An aspartate set among nonpolar side chains marked the site on the target, a SUF system FeS assembly protein from Deinococcus. The binder was a nanobody, numbered here sequentially rather than by an antibody scheme. All structures and binding outcomes were predictions, with no experimental measurements behind them.

Target sequence: MLPEALARQIITDHSQHPRGRGEIAGVPHATRENPGCGDQVTVWARVEGGRLLEVRFTGRGCAISQASASLMTQALAGKGLEEARALAARYRAMVMGEAPPDPALGDLVALGGVSRLHARRKCALLAWQALEAALAGPHE

Starting nanobody: QVQLQESGGGLVQPGGSLRLSCAASGTTSGLAFMGWYRQAPGKERELVASILASGTTIYAESVEGRFTISRDNVKNTLYLQMNSLKPEDTAMYYCRDYFTESWGQGTQVTVSS

Folding the sequences together gives this model.
Amino acid sequence: MLPEALARQIITDHSQHPRGRGEIAGVPHATRENPGCGDQVTVWARVEGGRLLEVRFTGRGCAISQASASLMTQALAGKGLEEARALAARYRAMVMGEAPPDPALGDLVALGGVSRLHARRKCALLAWQALEAALAGPHE
Amino acid sequence: QVQLQESGGGLVQPGGSLRLSCAASGTTSGLAFMGWYRQAPGKERELVASILASGTTIYAESVEGRFTISRDNVKNTLYLQMNSLKPEDTAMYYCRDYFTESWGQGTQVTVSS
């Protein structure tokens, strides 16, 4: 979908200038790791009235994992929880090669090429898995 | 299928300004991923500016600070405001819809005294 050079530029921008980097005091959070690549991402989620008002992350890792986390915070801020889950499912399907890039994904389509890089799929999903864990609530 | 039609090109003196328009019709993606390219005679087509779904804009170094890409989703129109024009900006300018991989037919910009 996007030209490869443009997609790479978006990934580089988000990995070097992350949106939503930081913590949020007093809200659910979760950490996920990809030991094979050395990736680690912690995601905080502030939810009010069934809406995901703010998402932030910290961590380190490859450009794909950091850009995915940054793009996630940008894409999900202010969305209702059902809409956020639908977007996450759509993103996962693109990354896994199960669906083509879709305009509903917005700038997340920059990661569409990851579907051809099977070893990098885990990197692209890590922040989203951390978010899912954060939204599931405290460790039950 | 999206159809793209550029307009607004012309002859202008160095230091002048032009505003290019790109009208989109047909099956569109809401102008979510659009760009302007240009091609001077004997040169390869090059990226001038892009605008992303988020509204993030990206510019070629040679035009940054002088050109502004924008869009109007109500009119389904992409714009390129070109200020402080130089002779080296002379080219055929094309708009592109990245999602549909569609190109317009182009509009000529000529910067000359």

That aspartate, target Asp107, initially formed hydrogen bonds with Ala53 and Ser54 of the binder's CDR2 loop. Nearby, binder Leu52 and Ile58 lay against the target's first helix, while Phe33 in CDR1 and Tyr98 and Phe99 in CDR3 covered neighbouring nonpolar surface. Each candidate derived from the best design so far, the parent sequence.

## Candidate 1

A32L+F33L altered CDR1, where Ala32 had no stable contact and Phe33 rested on target Leu2, Gly106 and Val109. The modelled interface improved, and both changes were kept. Leu32 reached target Pro103 and binder Phe99 gained target Asp102, which may have outweighed the looser fit of Leu33.

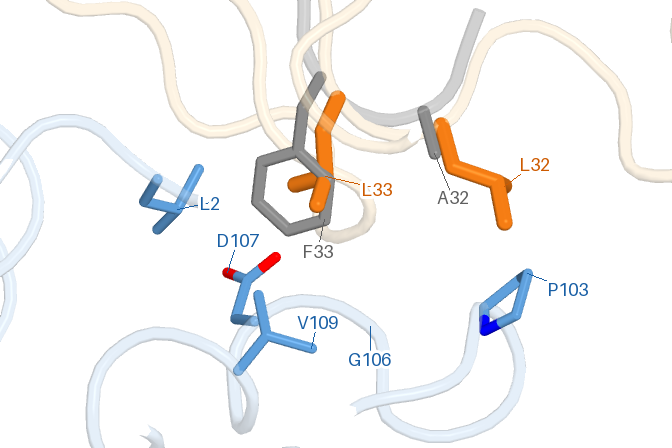
A32L+F33L near target Leu2, Pro103, Gly106 and Val109, with old side chains gray, new ones orange and target residues blue. Throughout, dashed lines are the polar contacts of just the one model drawn; the text counts only contacts that most of the models share.

## Candidate 2

S50I+Y98R replaced CDR2 Ser50, which touched target Leu6, and Tyr98, which covered target Leu2, Pro3 and Leu6. Predicted binding was far weaker. No reliable pose emerged, though a charged arginine would plausibly suit that nonpolar patch poorly.

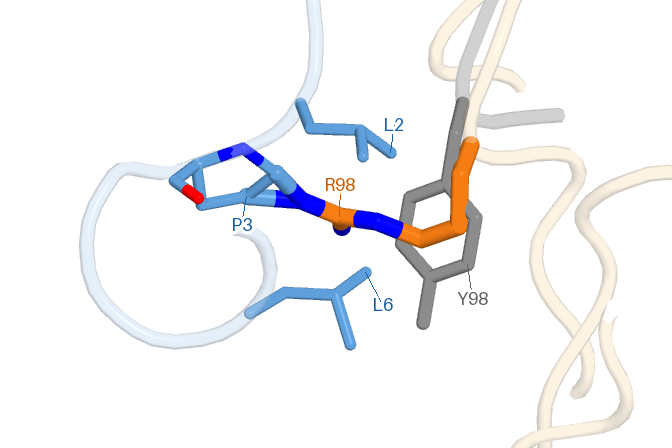
Y98R beside target Leu2, Pro3 and Leu6.

## Candidate 3

S54L removed a serine that hydrogen-bonded to target Asp107 through both backbone and hydroxyl. The modelled interface deteriorated sharply. Leu54 met target Gln74 but made neither bond, suggesting that packing could not replace this polar pairing.

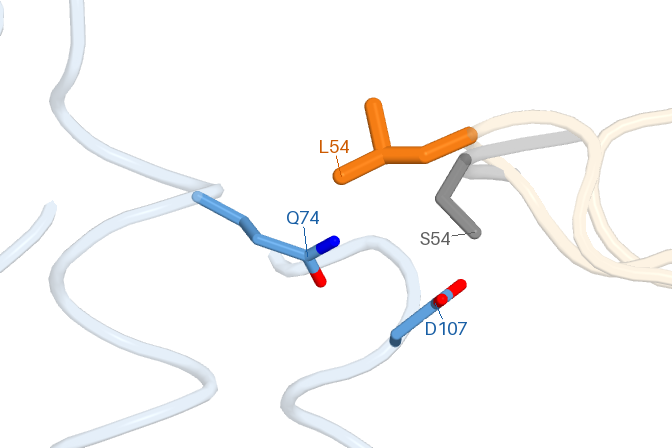
S54L with target Gln74 and Asp107.

## Candidate 4

In L33F+Y98F, the outgoing Leu33 had grazed target Leu2, Gly106 and Val109, while Tyr98 had covered target Leu2, Pro3 and Leu6. Predicted binding weakened. Both phenylalanines packed against their respective patches, and Phe98 added a backbone hydrogen bond with target Met1. Binder Phe99 moved from target Met1 to Pro101, but the contacts did not readily explain the decline.

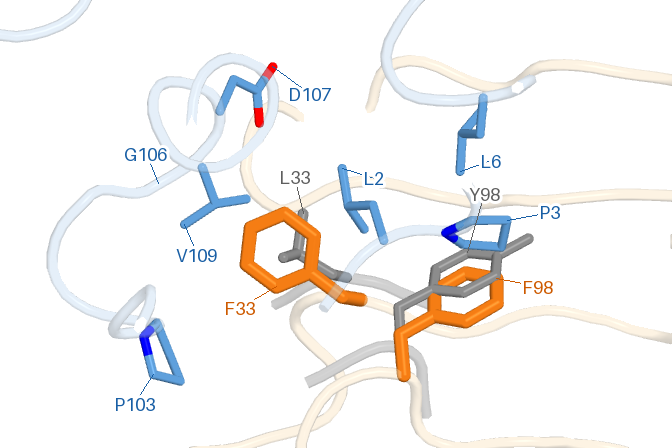
L33F+Y98F among target Leu2, Pro3, Leu6, Gly106 and Val109.

## Candidate 5

A53P+F99L changed Ala53, which touched target Gly106 and bonded to Asp107, and Phe99, which lay on target Met1, Asp102 and Pro103. The result was much weaker predicted binding. Pro53, lacking an amide hydrogen, lost the backbone bond, and Leu99 retained only Pro103. Either loss could have been responsible.

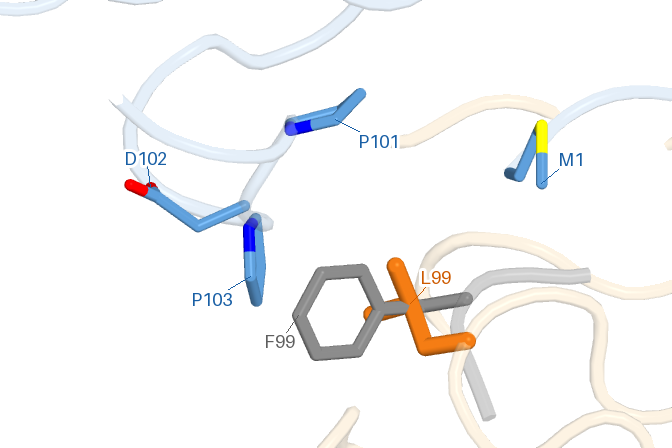
F99L near target Met1, Asp102 and Pro103.

## Candidate 6

S54N+Y98S exchanged the serine bonded to target Asp107 and the tyrosine over target Leu2, Pro3 and Leu6. The modelled interface deteriorated severely, leaving no dependable placement. Disturbing a polar contact while removing a broad ring probably cost too much.

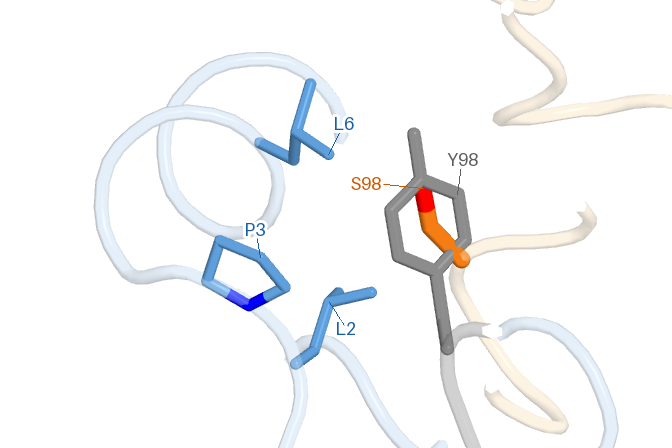
Y98S beside target Leu2, Pro3 and Leu6.

## Candidate 7

S29N+L33T involved CDR1 Ser29, which had no steady partner, and Leu33, lightly touching target Leu2, Gly106 and Val109. Binding was predicted to be weaker. Asn29 remained unengaged and Thr33 only brushed Leu2, perhaps being too small and polar for this surface.

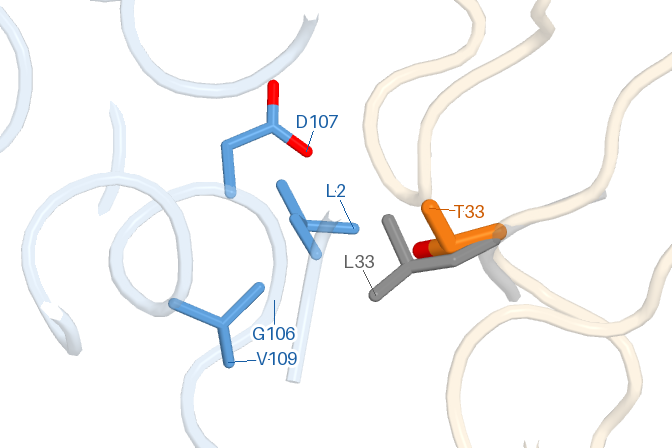
L33T near target Leu2, Gly106 and Val109.

## Candidate 8

I58F enlarged a CDR2 residue that only skimmed target Leu6, Gln9 and Ile10. Predicted binding strengthened, and this became the parent sequence. Phe58 packed against all of those residues and target Asp13, its ring apparently spanning helical turns that isoleucine could scarcely reach.

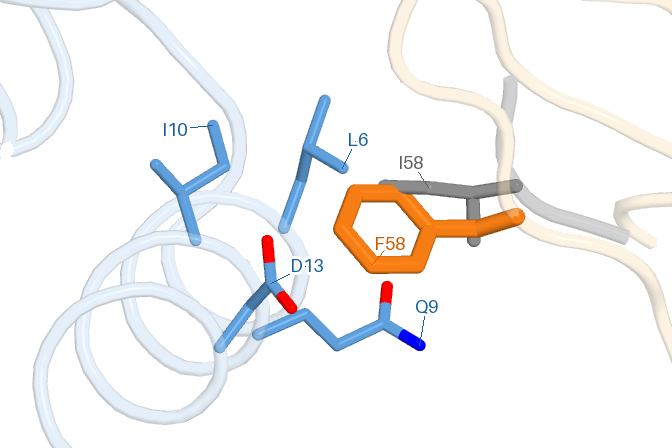
I58F along target Leu6, Gln9, Ile10 and Asp13.

## Candidate 9

S54N+F99Y altered Ser54, the partner of target Asp107, and Phe99, now on target Pro101, Asp102 and Pro103. Predicted binding was far weaker, and the complex could not be placed with confidence. The resemblance to candidate 6 cast suspicion on Asn54, although it was never tested alone.

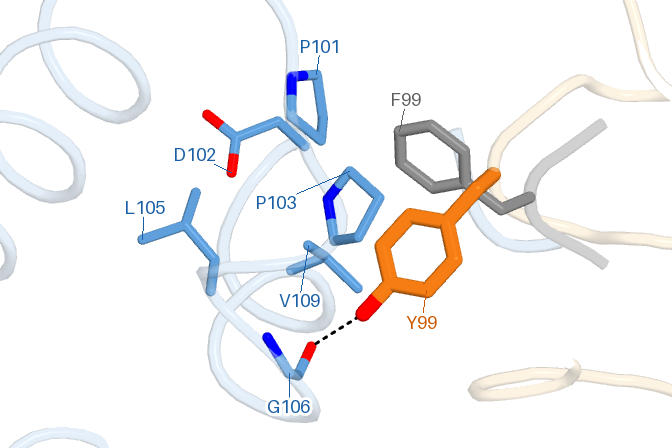
F99Y near target Pro101, Asp102, Pro103 and Val109.

## Candidate 10

L33F+F58I restored starting residues where Leu33 grazed target Leu2, Gly106, Asp107 and Val109, and Phe58 covered the first helix. The modelled interface deteriorated markedly. Phe33 packed more closely, but Ile58 held only target Gln9. Given candidate 8, lost helix coverage probably contributed.

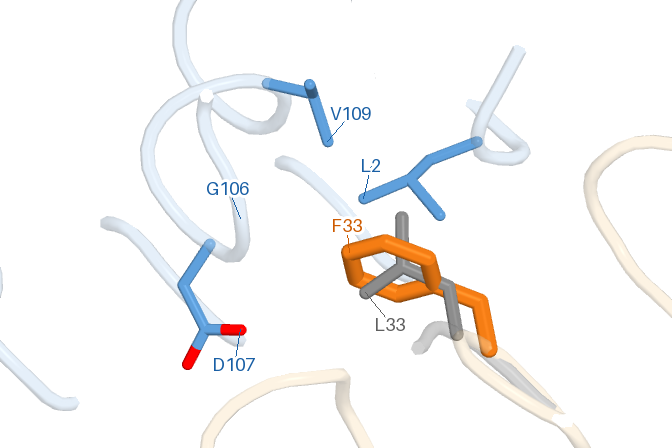
L33F with target Leu2, Gly106, Asp107 and Val109.

## Candidate 11

S50A+L52E changed Ser50, in slight contact with target Leu6, and Leu52, seated on target Ile10 and Asp107. Predicted binding became much weaker. Ala50 still brushed Leu6, but Glu52 brought negative charge near target Asp13 and Asp107, and binder Phe58 lost most of its helix packing. Repulsion was the likely cause.

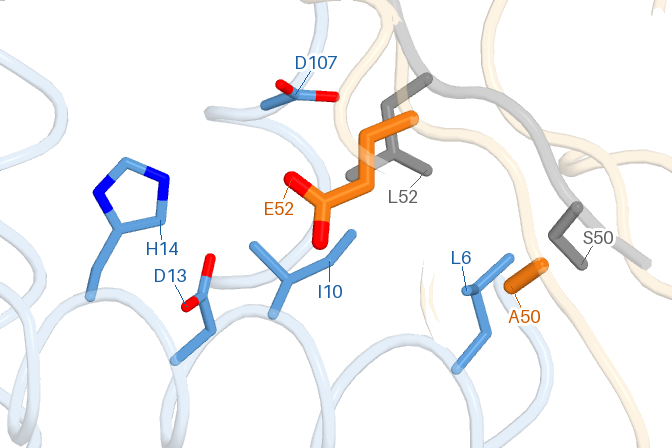
S50A+L52E near target Leu6, Ile10, Asp13 and Asp107.

## Candidate 12

L52I+F99P replaced the leucine on target Ile10 and Asp107 and the phenylalanine along target Pro101 to Pro103. A large deterioration of the modelled interface followed. Ile52 kept its partners, whereas Pro99 touched only Pro103, which binder Leu32 no longer reached. This pointed tentatively to the short, rigid proline.

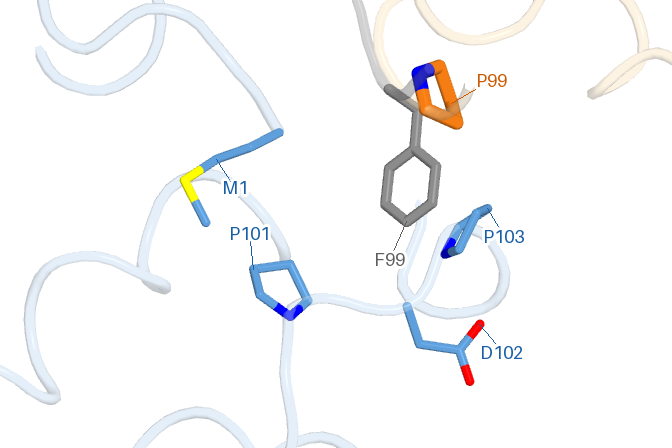
F99P beside target Pro101, Asp102 and Pro103.

## Candidate 13

S29N+S54R altered Ser29, now just touching target Pro103, and Ser54, bonded to target Asp107. Predicted binding was weaker. Arg54 lost the side-chain bond but kept the backbone one and lay against target Gln74 and Asp107, while binder Tyr98 and Glu101 bonded to target Met1. These contacts may have softened the loss compared with S54L.

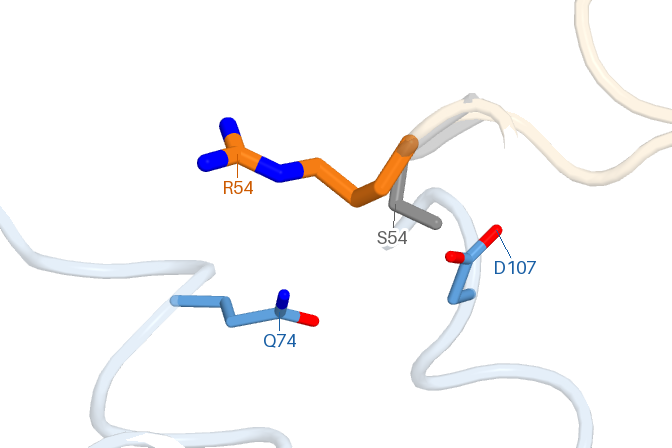
S54R with target Gln74 and Asp107.

## Candidate 14

L52F put a ring in place of the leucine against target Ile10 and Asp107. The modelled interface deteriorated greatly. Phe52 kept those partners and added target Leu2, and binder Leu47 reached target Leu6. The contacts left the outcome unexplained, although crowding was possible.

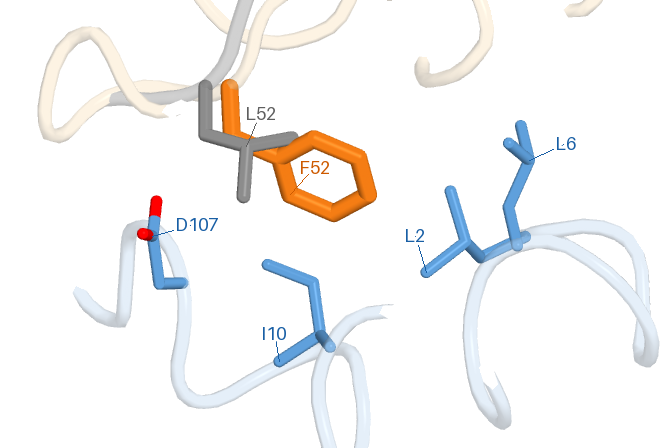
L52F among target Leu2, Leu6, Ile10 and Asp107.

## Candidate 15

S29T+Y98D changed Ser29, at the edge of target Pro103, and Tyr98, over target Leu2, Pro3 and Leu6. Weaker binding was predicted. Thr29 settled against Pro103 and binder Glu101 bonded to target Met1, but neither Asp98 nor binder Phe58 packed against Leu6. Uncovering that leucine probably outweighed the gains.

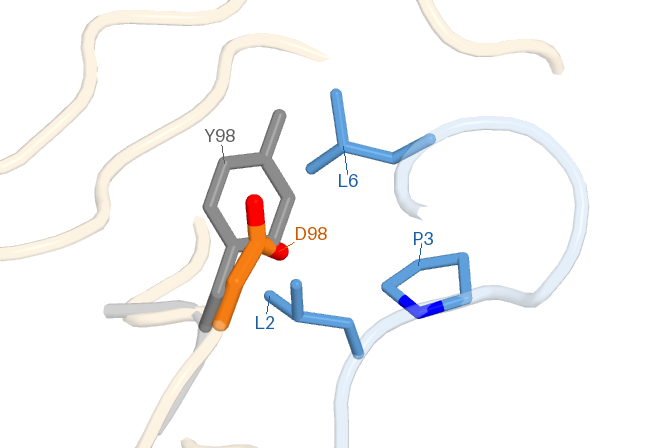
Y98D beside target Leu2, Pro3 and Leu6.

## Candidate 16

S54D+R96W replaced the serine paired with target Asp107 and a CDR3 arginine that grazed target Pro3. Predicted binding weakened drastically, with no trustworthy pose. Repulsion between the aspartates was plausible, but could not be separated from the bulk of tryptophan.

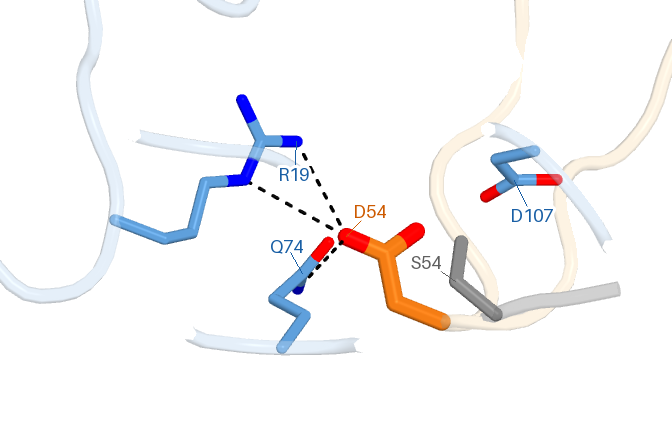
S54D near target Arg19, Gln74 and Asp107.

## Candidate 17

T56L+F58K altered CDR2, where Thr56 skimmed target Asp13, Arg19 and Asp107 and Phe58 spanned the first helix. The modelled interface deteriorated steeply. Leu56 only brushed target Ile10 and Asp107, and Lys58 retained just target Leu6. A flexible, charged chain seemed a poor substitute for the ring.

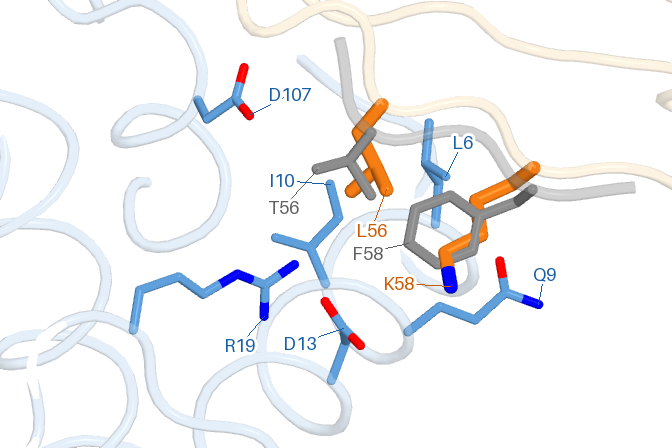
T56L+F58K near target Leu6, Gln9, Ile10, Asp13 and Asp107.

## Candidate 18

S29Y+F99M changed Ser29, barely reaching target Pro103, and Phe99, on target Pro101, Asp102 and Pro103. Predicted binding was stronger, and both changes were retained. Tyr29 packed against Pro103, Met99 exchanged Pro101 for target Val109, and binder Glu101 bonded to the backbone of target Met1. Aromatic packing on proline and methionine's flexibility may both have helped, though neither change was isolated.

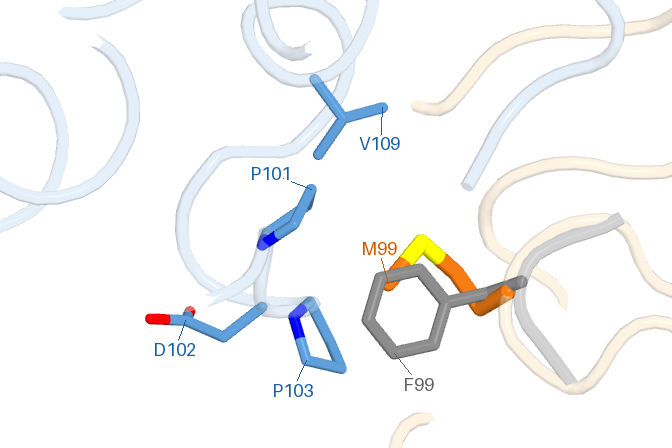
F99M with target Pro101, Asp102, Pro103 and Val109.

## The resulting design

Candidate 18 was the best overall, carrying S29Y+A32L+F33L+I58F+F99M. Its interface was modelled with confidence, and its predicted binding was far stronger than that of the starting nanobody.

Final sequence: QVQLQESGGGLVQPGGSLRLSCAASGTTYGLLLMGWYRQAPGKERELVASILASGTTFYAESVEGRFTISRDNVKNTLYLQMNSLKPEDTAMYYCRDYMTESWGQGTQVTVSS

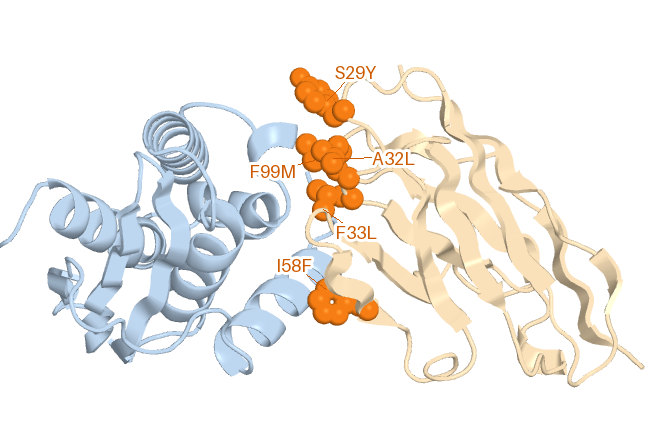
The final complex, with the target pale blue, the binder pale orange and side chains differing from the start as orange spheres.

The predictions favoured a binder that met target Asp107 with hydrogen bonds and surrounded it with fitted nonpolar packing. Binder Ala53 and Ser54 supplied the backbone donors and a small hydroxyl, with leucine preferred beside them at position 52. Aromatic rings suited position 58, along the target's first helix, and position 98, where tyrosine covered target Leu2, Pro3 and Leu6. Binder Tyr29, Leu32 and Met99 gathered around target Pro103, although their individual contributions remained unresolved.

The predictions disfavoured replacing Ser54, removing the backbone donor at position 53, placing acidic groups near target Asp13 and Asp107, and trading the rings at 58 and 98 for small or charged residues, though much of this evidence came from paired changes. Bulk alone was no guide: candidates that introduced phenylalanine at binder position 33 or 52 gained contact there, yet were predicted to bind more weakly.